# Reading a Helix Cap: An Antibody Fv on an Acyl Carrier Protein

The most distinctive residue of this site is a serine in an Asp-Ser-Leu stretch, at the start of a helix. In acyl carrier proteins, this serine carries the phosphopantetheine arm that holds the growing acyl chain. The target was the acyl carrier protein from Comamonadaceae, and the binder was an antibody Fv with one heavy-chain and one light-chain domain.

Everything reported here was computed, not measured: structures were predicted, and each design was judged on its modelled interface.

Target sequence: MSHPQLPTIQRIISESLLIPADRIALENPIAGLHNIDSLSFEMIIVAMEAESGKSIEPENLMPLKTVGDLADLLNKLKQTS

Starting design, heavy-chain then light-chain: VH: QVQLQESGPGLVAPSQSLSITCTVSGFSLTSYGVNWVRQPPGKGLEWLGMIDEFGNEVYNSALKSRLSISKDNSKSQVFLKMNSLHTDDTARYYCARLFRRALDYWGQGTTVTVSS VL: DIVLTQSPASLSASVGETVTITCRASGNIGNSLAWYQQKQGKSPQLLVYYANRLADGVPSRFSGSGSGTQYSLKINSLQPDDFGSYYCQHFSKVITFGGGTKLEIK

This is the structural model for those sequences.
């Protein structure tokens, strides 16, 4: 099952957390990712903003629970025109 | 409306322990980290440590051996404990919310005086 | 750890003047720099984050700038209510504060 943003979100998370990209799956809880903390999570968000060219508003951060939620948010940001 | 409120003992004797509670409202402790900062009378701001939204604890290295930060997400409370108090620990103690690498909301602070 | 050096340590200026406070970092900190205002007897209040972004509710006469190791807070058209202390702050793994700048209004 593929997600259009899975390769991109895997790269972003891998670079921010220093973990192998192929260990990152859509069902993974964000809070369960190795090396996750406030700084690395903010690095992920900033990288998603750079990738999409859009700002991510604070209210869009509160519902995020899984890697899939990050991928969905990134996909939505790229589709806004 | 985001609020943080510190509650502490006021006066404490040297060599005893300090416990301060930060009660938060208007946000979840699973979404934002909370930091502890103190200010001795007439002096600048000193960061003590934080507990982040994922439960990671980070401490000022100079104070780490005496500090413990914990939280109860369901009660919206963050706890600071400092052992082996000296008179130099007299200060106003603040809790503050971390957002975008800054402390965007602060409590009013609670004054702790260490005296004998 | 990064050391932040603020200058000047104190400053007096008249209402209506433009003032600039500086913060120098001991190493490159990118945009990880914030500014706070603290009025006497009150909690600090966030003015600027990410070096140049105004916090909500902060008047546009405040502005932050800088990159690398040199950062500035500028206050245009100084108001009587602007007196107090100003602190810069860096966040990485830890938080560090500058030593502060006391602004007195003539």
């Amino acid at each position: 099952m593929s997600h259009p943003q899975l390769p991109t979100i895997q790269r972003i998370i891998s670079e921010s957390l220093l973990i192998p990209a192929d260990r990152i799956a859509l069902e993974n809880p964000i809070a369960g990712l190795h090396n996750i903390d406030s700084l690395s999570f903010e690095m992920i968000i900033v990288a998603m903003e750079a990738e999409s060219g859009k700002s991510i508003e604070p209210e869009n951060l509160m519902p995020l629970k899984t890697v899939g939620d990050l991928a969905d948010l990134l996909n939505k940001l790229k589709q806004t025109s | 409306q985001v609020q943080l409120q510190e509650s502490g003992p006021g006066l404490v004797a040297p060599s005893q322990s300090l416990s301060i509670t930060c009660t938060v409202s208007g946000f979840s402790l699973t979404s934002y980290g909370v930091n502890w900062v103190r200010q001795p009378p007439g002096k600048g701001l000193e960061w003590l440590g934080m507990i982040d939204e994922f439960g990671n604890e980070v401490y000022n290295s100079a104070l780490k051996s005496r500090l413990s930060i914990s939280k109860d997400n369901s009660k919206s409370q963050v706890f600071l404990k400092m052992n082996s108090l000296h008179t130099d620990d007299t200060a106003r103690y603040y809790c503050a919310r971390l957002f975008r690498r800054a402390l965007d909301y602060w409590g009013q602070g609670t004054t702790v005086t260490v005296s004998s | 750890d990064i050391v932040l050096t603020q200058s000047p340590a104190s400053l007096s200026a008249s209402v209506g003047e433009t003032v600039t406070i500086t913060c120098r970092a001991s190493g490159n900190i990118g945009n990880s720099l914030a500014w706070y205002q603290q009025k006497q007897g009150k909690s600090p209040q966030l003015l600027v984050y990410y070096a140049n972004r105004l916090a909500d509710g902060v008047p546009s006469r405040f502005s932050g700038s800088g990159s690398g190791t040199q950062y500035s807070l500028k206050i245009n058209s100084l108001q009587p209510d602007d007196f107090g202390s100003y602190y810069c702050q860096h966040f990485s793994k830890v938080i560090t504060f500058g030593g502060g700048t006391k602004l007195e209004i003539k």

Residues are numbered sequentially along each chain, not by an antibody scheme. The serine is target S38. In the starting model, heavy-chain D52 and E53 hydrogen-bonded to it, while heavy-chain F54 sat beside it among I30, A31, I36, D37 and F41. Further along the helix, target E42 met heavy-chain R101 and light-chain Y50, and target L39 lay against light-chain F91. Heavy-chain F99 covered target P58.

## The tip of CDR-H2, beside S38

The first design paired two heavy-chain mutations, F54L in CDR-H2 and L98H in CDR-H3. F54 packed against target I30, A31, I36, D37 and F41; L98 made only slight contact with S38. The pair was strongly disfavored by the calculation, and the working design stayed as it was. The binding pose could no longer be predicted with confidence, so no new contacts can be read. Leucine is greasy but smaller than phenylalanine and has no ring, which may have left the patch poorly filled, though L98H could share the blame.

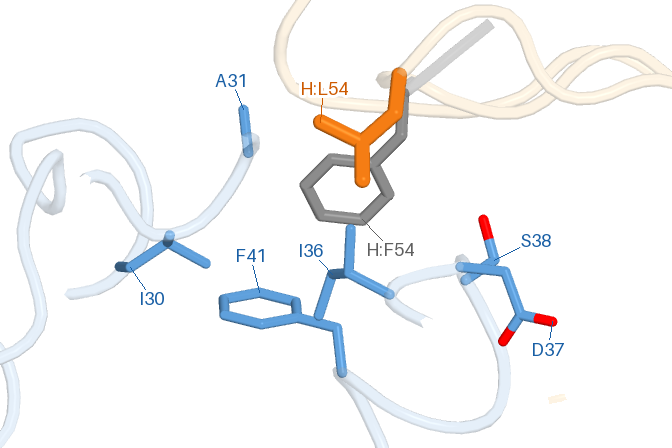
Close-up of heavy-chain F54L laid onto the earlier design's pose, with the old side chain gray, the new one orange and target residues I30, A31, I36, D37, S38 and F41 blue. The close-ups each come from a single predicted structure, whose polar contacts are dashed; the discussion ignores those that don't recur across predictions.

The next design carried F54D alone, at the same heavy-chain position and against the same five target residues. It underperformed badly in silico and was not kept. Again the model settled on no trustworthy pose. Here the loss belongs to one mutation: aspartate swaps a large ring for a small negative charge, a likely mismatch with a mostly greasy patch that also contains the acidic D37.

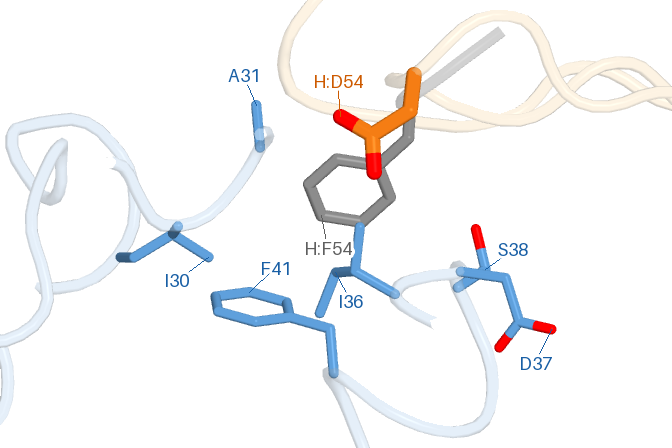
Close-up of heavy-chain F54D laid onto the earlier design's pose, with target residues I30, A31, I36, D37, S38 and F41.

A third design combined heavy-chain F54G with R100T in CDR-H3. F54 still filled the I30, A31, I36, D37 and F41 patch, while R100 at this stage only grazed target I56. Predicted binding was far weaker, and both mutations were dropped. The pose was lost once more. Glycine has no side chain to offer the patch, which probably mattered, but the contribution of R100T cannot be separated.

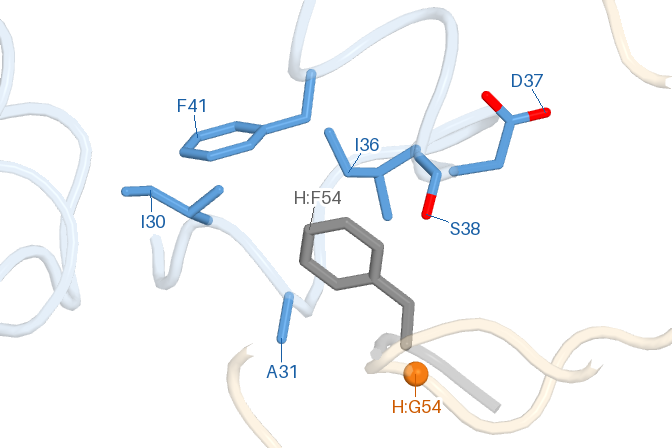
Close-up of heavy-chain F54G laid onto the earlier design's pose, with target residues I30, A31, I36, D37, S38 and F41.

## CDR-H3 and CDR-H2, around E42 and P58

Heavy-chain R101S came next, in CDR-H3. R101 packed along target E42 and formed a salt bridge with it, so serine gave up both a long side chain and a positive charge. The design outperformed its parent in silico, and R101S was carried forward. S101 touched E42 only lightly. The listed contacts do not explain why losing a salt bridge should have helped.

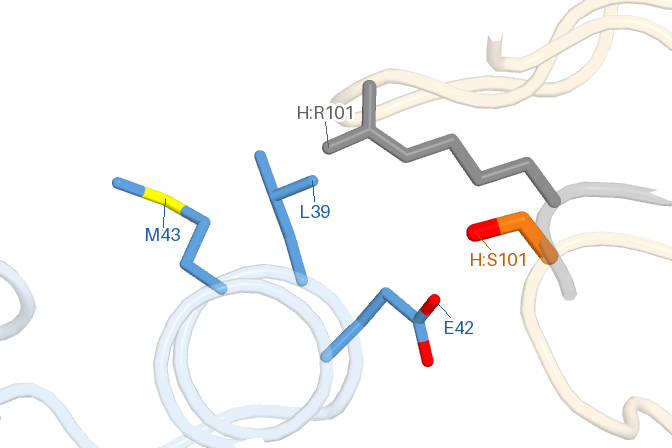
Close-up of heavy-chain R101S, with target residues L39, E42 and M43.

Two heavy-chain mutations followed together: E53Q in CDR-H2 and F99L in CDR-H3. E53 hydrogen-bonded to target S38, and F99 packed on target P58. This design was expected to be a stronger binder than its parent, so both mutations joined the working design. Q53 made only light contact with S38 and F41, while L99 kept its packing on P58. Elsewhere, heavy-chain S31 gained a hydrogen bond to target K65, and D52 gained one to S38. Glutamine stays polar but sheds a negative charge, which may suit a site containing D37 and E42; still, neither mutation was tested alone, so the gain belongs to the pair.

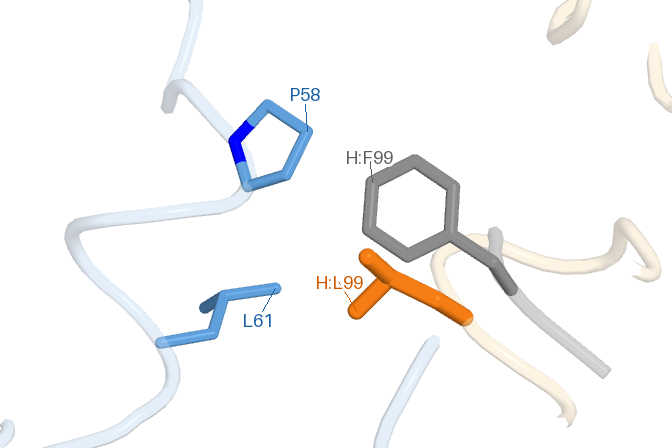
Close-up of heavy-chain F99L, with target residues P58 and L61.

## CDR-H1, beside M62

Heavy-chain Y32N replaced an aromatic residue in CDR-H1 that came only just within reach of target M62. Predicted binding was essentially unchanged, and Y32 was retained. N32 did pack on M62, yet that brought no overall gain. Asparagine is small and polar, so it probably had little to offer a greasy methionine.

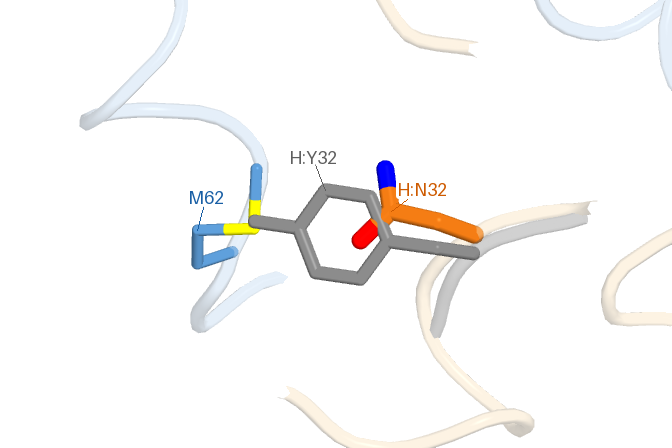
Close-up of heavy-chain Y32N, with target residue M62.

## CDR-H3, between E42 and I56

The following design made two neighboring heavy-chain mutations, R100N and S101N. By now R100 was deeply engaged: it packed on target E42, I45 and L61, formed salt bridges with E42 and E49, and hydrogen-bonded to the backbone of I56. S101 still had only a light touch on E42. The calculation disfavored the pair heavily, and the working design did not change. No reliable pose remained. Asparagine has no positive charge with which to replace the salt bridges of R100, a plausible cause, although S101N changed at the same time.

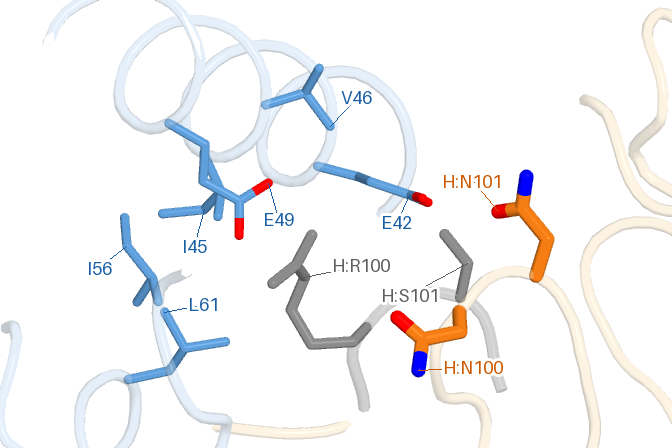
Close-up of heavy-chain R100N and S101N, with target residues E42, I45, V46, E49, I56 and L61.

Heavy-chain L98Q then tested the start of the same loop, where L98 lightly touched target S38. It neither outperformed nor underperformed its parent in silico, and L98 stayed. Q98 touched S38 just as lightly. Around it, contacts were traded: heavy-chain D52 packed on S38 and light-chain F91 on E42, while hydrogen bonds were lost from S31 to K65, from D52 to S38 and from R100 to the backbone of I56. With so slight a contact at position 98, the exchange of a greasy side chain for a polar one probably had little to act on.

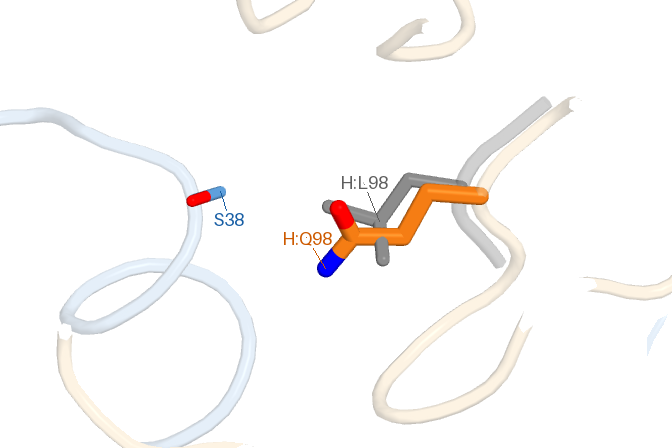
Close-up of heavy-chain L98Q, with target residue S38.

## The edge of CDR-H2

Heavy-chain G55D placed a charged side chain next to F54, at a position with no lasting contact with the target. Predicted binding held level, and the mutation was not adopted. D55 found no steady partner either. The backbone of heavy-chain T30 gained a hydrogen bond to target K65, and light-chain K93 packed on L39, but these additions did not shift the prediction. A residue that does not reach the target is likely to have little direct say.

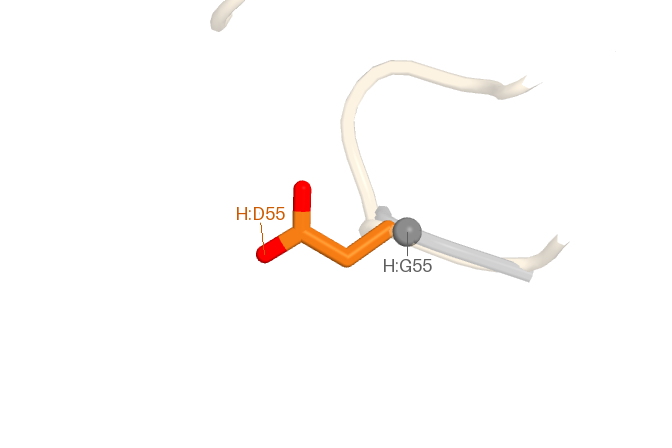
Close-up of heavy-chain G55D, where no target residue is close enough to be drawn.

## The light chain, over S38 and L39

Two light-chain mutations were made together: Y49R in the framework and F91H in CDR-L3. Y49 skimmed target E57 and P58, while F91 packed on S38 and L39. The calculation saw no real difference, and both original residues were kept. R49 held no steady contact, but H91 still packed on L39. Heavy-chain D52 now packed on S38 and light-chain Y50 hydrogen-bonded to E42, while the hydrogen bonds from heavy-chain S31 to K65 and D52 to S38 disappeared. Histidine is also aromatic, which may be why it could stand in at position 91.

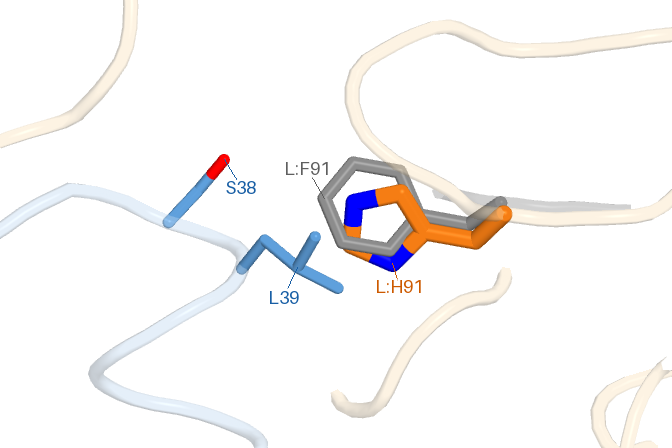
Close-up of light-chain F91H, with target residues S38 and L39.

## CDR-H1, near K65

Heavy-chain T30L and S31T changed adjacent residues in CDR-H1. T30 brushed target K65, and S31 hydrogen-bonded to it. Predicted strength was about the same, and neither mutation was carried forward. L30 made no steady contact and T31 only grazed M62, so the hydrogen bond from position 31 to K65 was gone without a visible penalty. That bond was probably worth little in this model.

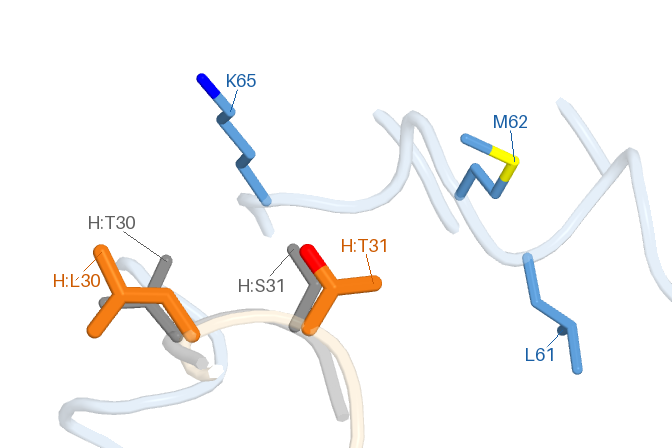
Close-up of heavy-chain S31T and T30L, with target residues L61, M62 and K65.

## CDR-H2 and CDR-H3 across the helix

Heavy-chain D52Q and R100K altered two well-connected positions. D52 hydrogen-bonded to target S38 and to its backbone; R100 packed on E42, I45 and L61, bridged to E42 and E49, and reached the backbone of I56. The design was expected to be a much weaker binder, and the working design stood. Its pose could not be modelled with confidence. Lysine keeps the positive charge of arginine, so if R100K contributed, charge alone was not enough there; D52Q, which removes a negative charge, may equally have been the cause.

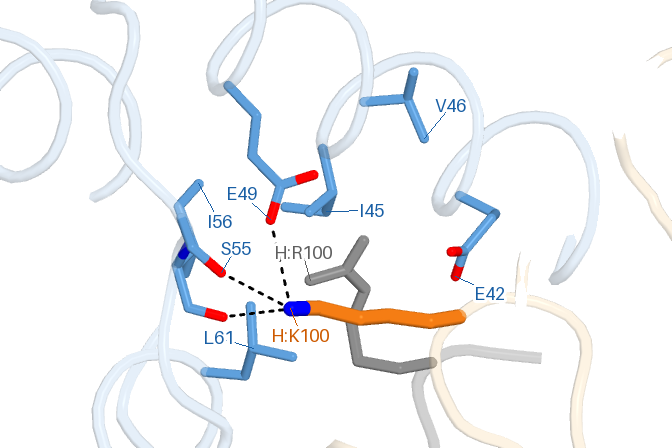
Close-up of heavy-chain R100K, with target residues E42, I45, V46, E49, S55, I56 and L61.

The next pair spanned both chains: heavy-chain F54I and light-chain F91M. F54 packed on target I30, A31, I36, D37 and F41, and F91 on S38 and L39. Predicted binding was far weaker, and neither mutation was kept. The model gave no dependable pose. Both replacements are greasy but lack a ring, so the loss of aromatic surface is a reasonable suspect, without showing which position mattered more.

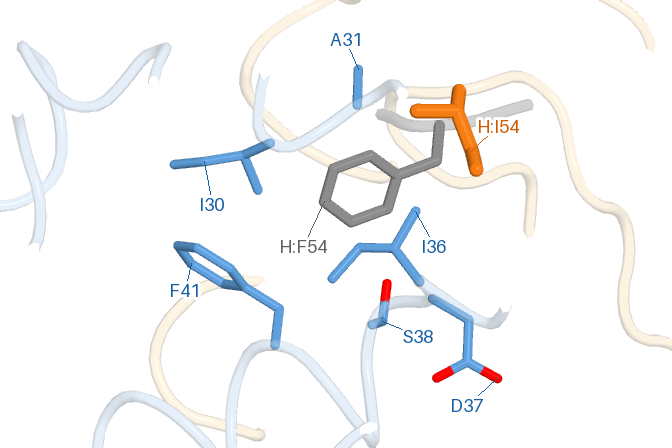
Close-up of heavy-chain F54I laid onto the earlier design's pose, with target residues I30, A31, I36, D37, S38 and F41.

## CDR-L3 and CDR-L2

Light-chain F91L and S92L put two leucines side by side in CDR-L3. F91 packed on target S38 and L39, and S92 only skimmed L39. The design underperformed in silico, by a plain but not drastic margin, and was set aside. L91 lost steady contact altogether, and L92 touched L39 no more than S92 had. Heavy-chain D52 packed on S38 but lost its hydrogen bond to that residue, and R100 lost its hydrogen bond to the backbone of I56. The missing ring at position 91 may have contributed, though S92L is not excluded.

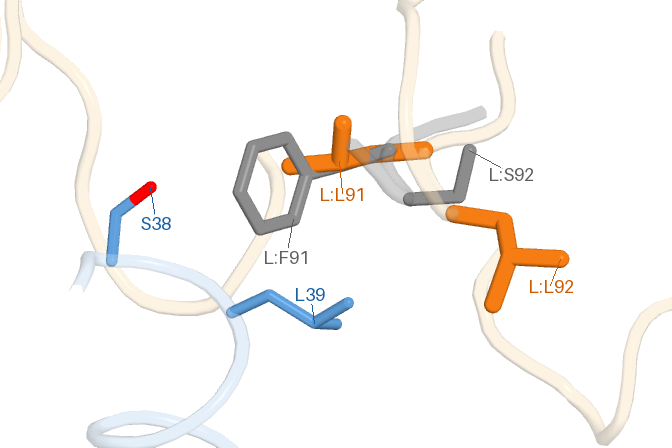
Close-up of light-chain F91L and S92L, with target residues S38 and L39.

Another cross-chain pair joined heavy-chain S101H to light-chain R53Y in CDR-L2. S101 lightly touched target E42, while R53 formed a salt bridge with E49. The calculation disfavored the design by a wide margin, and it was not carried forward. The predicted pose dissolved. Tyrosine cannot replace the positive charge of R53, and histidine is much bulkier than serine; either change could have done the damage.

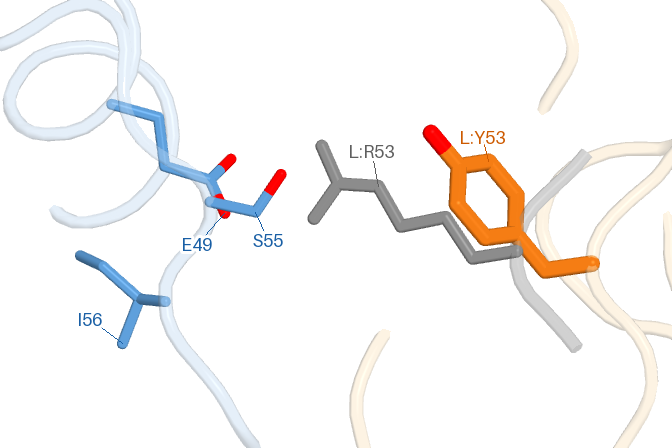
Close-up of light-chain R53Y, with target residues E49, S55 and I56.

Light-chain V94I was a small enlargement at a CDR-L3 position with no steady target contact. The prediction barely moved, and V94 remained. I94 made no steady contact either, so one more greasy carbon there probably had nothing on the target to meet.

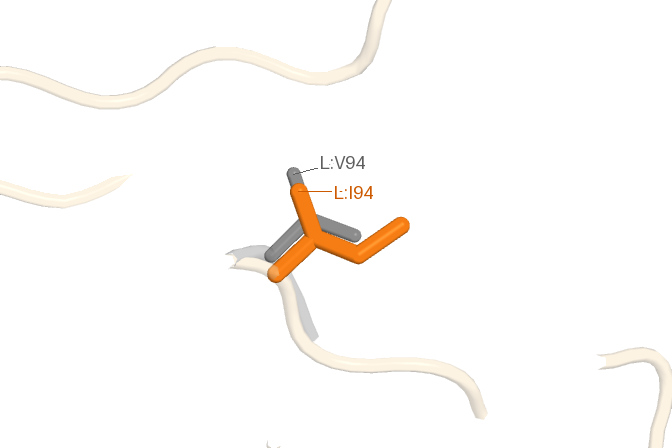
Close-up of light-chain V94I, where no target residue is close enough to be drawn.

## CDR-H1, from P58 to M62

Heavy-chain Y32F returned to the residue near target M62, which Y32 scarcely touched. The mutation removes only the hydroxyl group and keeps the ring. It was favored by the calculation, and F32 entered the working design. F32 packed on P58, L61 and M62. Heavy-chain S31 also packed on M62, D52 packed on S38, and R100 formed a salt bridge with E57. In exchange, S31 lost its hydrogen bond to K65, D52 lost one to S38, and R100 no longer packed on E42. A ring without a polar group probably suits this greasy patch better than tyrosine or the small, polar asparagine.

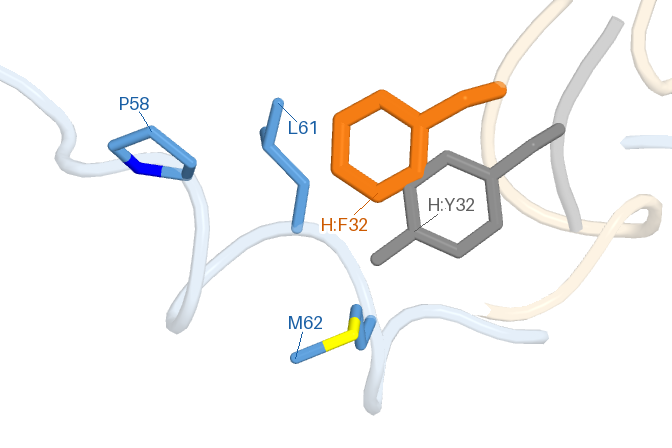
Close-up of heavy-chain Y32F, with target residues P58, L61 and M62.

## The assembled interface

The best design overall was this last one, carrying heavy-chain Y32F, E53Q, F99L and R101S, with the light chain unchanged. It was predicted to be a far stronger binder than the starting design, and its interface was modelled with confidence.

Final design, heavy-chain then light-chain: VH: QVQLQESGPGLVAPSQSLSITCTVSGFSLTSFGVNWVRQPPGKGLEWLGMIDQFGNEVYNSALKSRLSISKDNSKSQVFLKMNSLHTDDTARYYCARLLRSALDYWGQGTTVTVSS VL: DIVLTQSPASLSASVGETVTITCRASGNIGNSLAWYQQKQGKSPQLLVYYANRLADGVPSRFSGSGSGTQYSLKINSLQPDDFGSYYCQHFSKVITFGGGTKLEIK

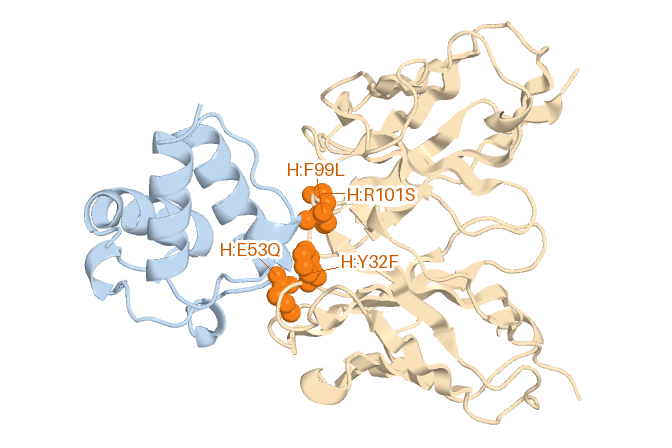
The whole final complex, with the target pale blue, the binder pale orange and the side chains that differ from the start shown as orange spheres.

## What this target wants from a binder

The predictions favored a large aromatic side chain at heavy-chain 54, set among target I30, A31, I36, D37 and F41. Aspartate failed there by itself; leucine, glycine and isoleucine failed only in company, so their cases are suggestive. Phenylalanine was also favored at heavy-chain 32, against P58, L61 and M62, while asparagine there was neutral. At heavy-chain 99, leucine still covered P58, but its benefit was never separated from that of E53Q.

Around the acidic residues, the predictions favored keeping arginine at heavy-chain 100, which in the final model bridged to E57 and hydrogen-bonded to the backbone of I56. Threonine, asparagine and lysine all coincided with heavy losses, each alongside another mutation. Serine was favored over arginine at heavy-chain 101, where it finally hydrogen-bonded to E42 through both side chain and backbone; asparagine and histidine there remain unresolved. Heavy-chain D52, hydrogen-bonded to the backbone of S38, also looks worth keeping, but was tested only alongside R100K.

On the light chain, an aromatic residue at 91 looked preferable for covering L39: histidine was tolerated, while leucine and methionine appeared in disfavored pairs. Y50 and K93 added polar contacts to E42 and D37 but were never mutated. R53 is best left alone until tested separately.

The clearest thing to avoid was a negative charge at heavy-chain 54. Changes at heavy-chain 55 or light-chain 94, which did not reach the target, offered little, and a hydrogen bond to K65 was no reliable sign of a stronger predicted binder.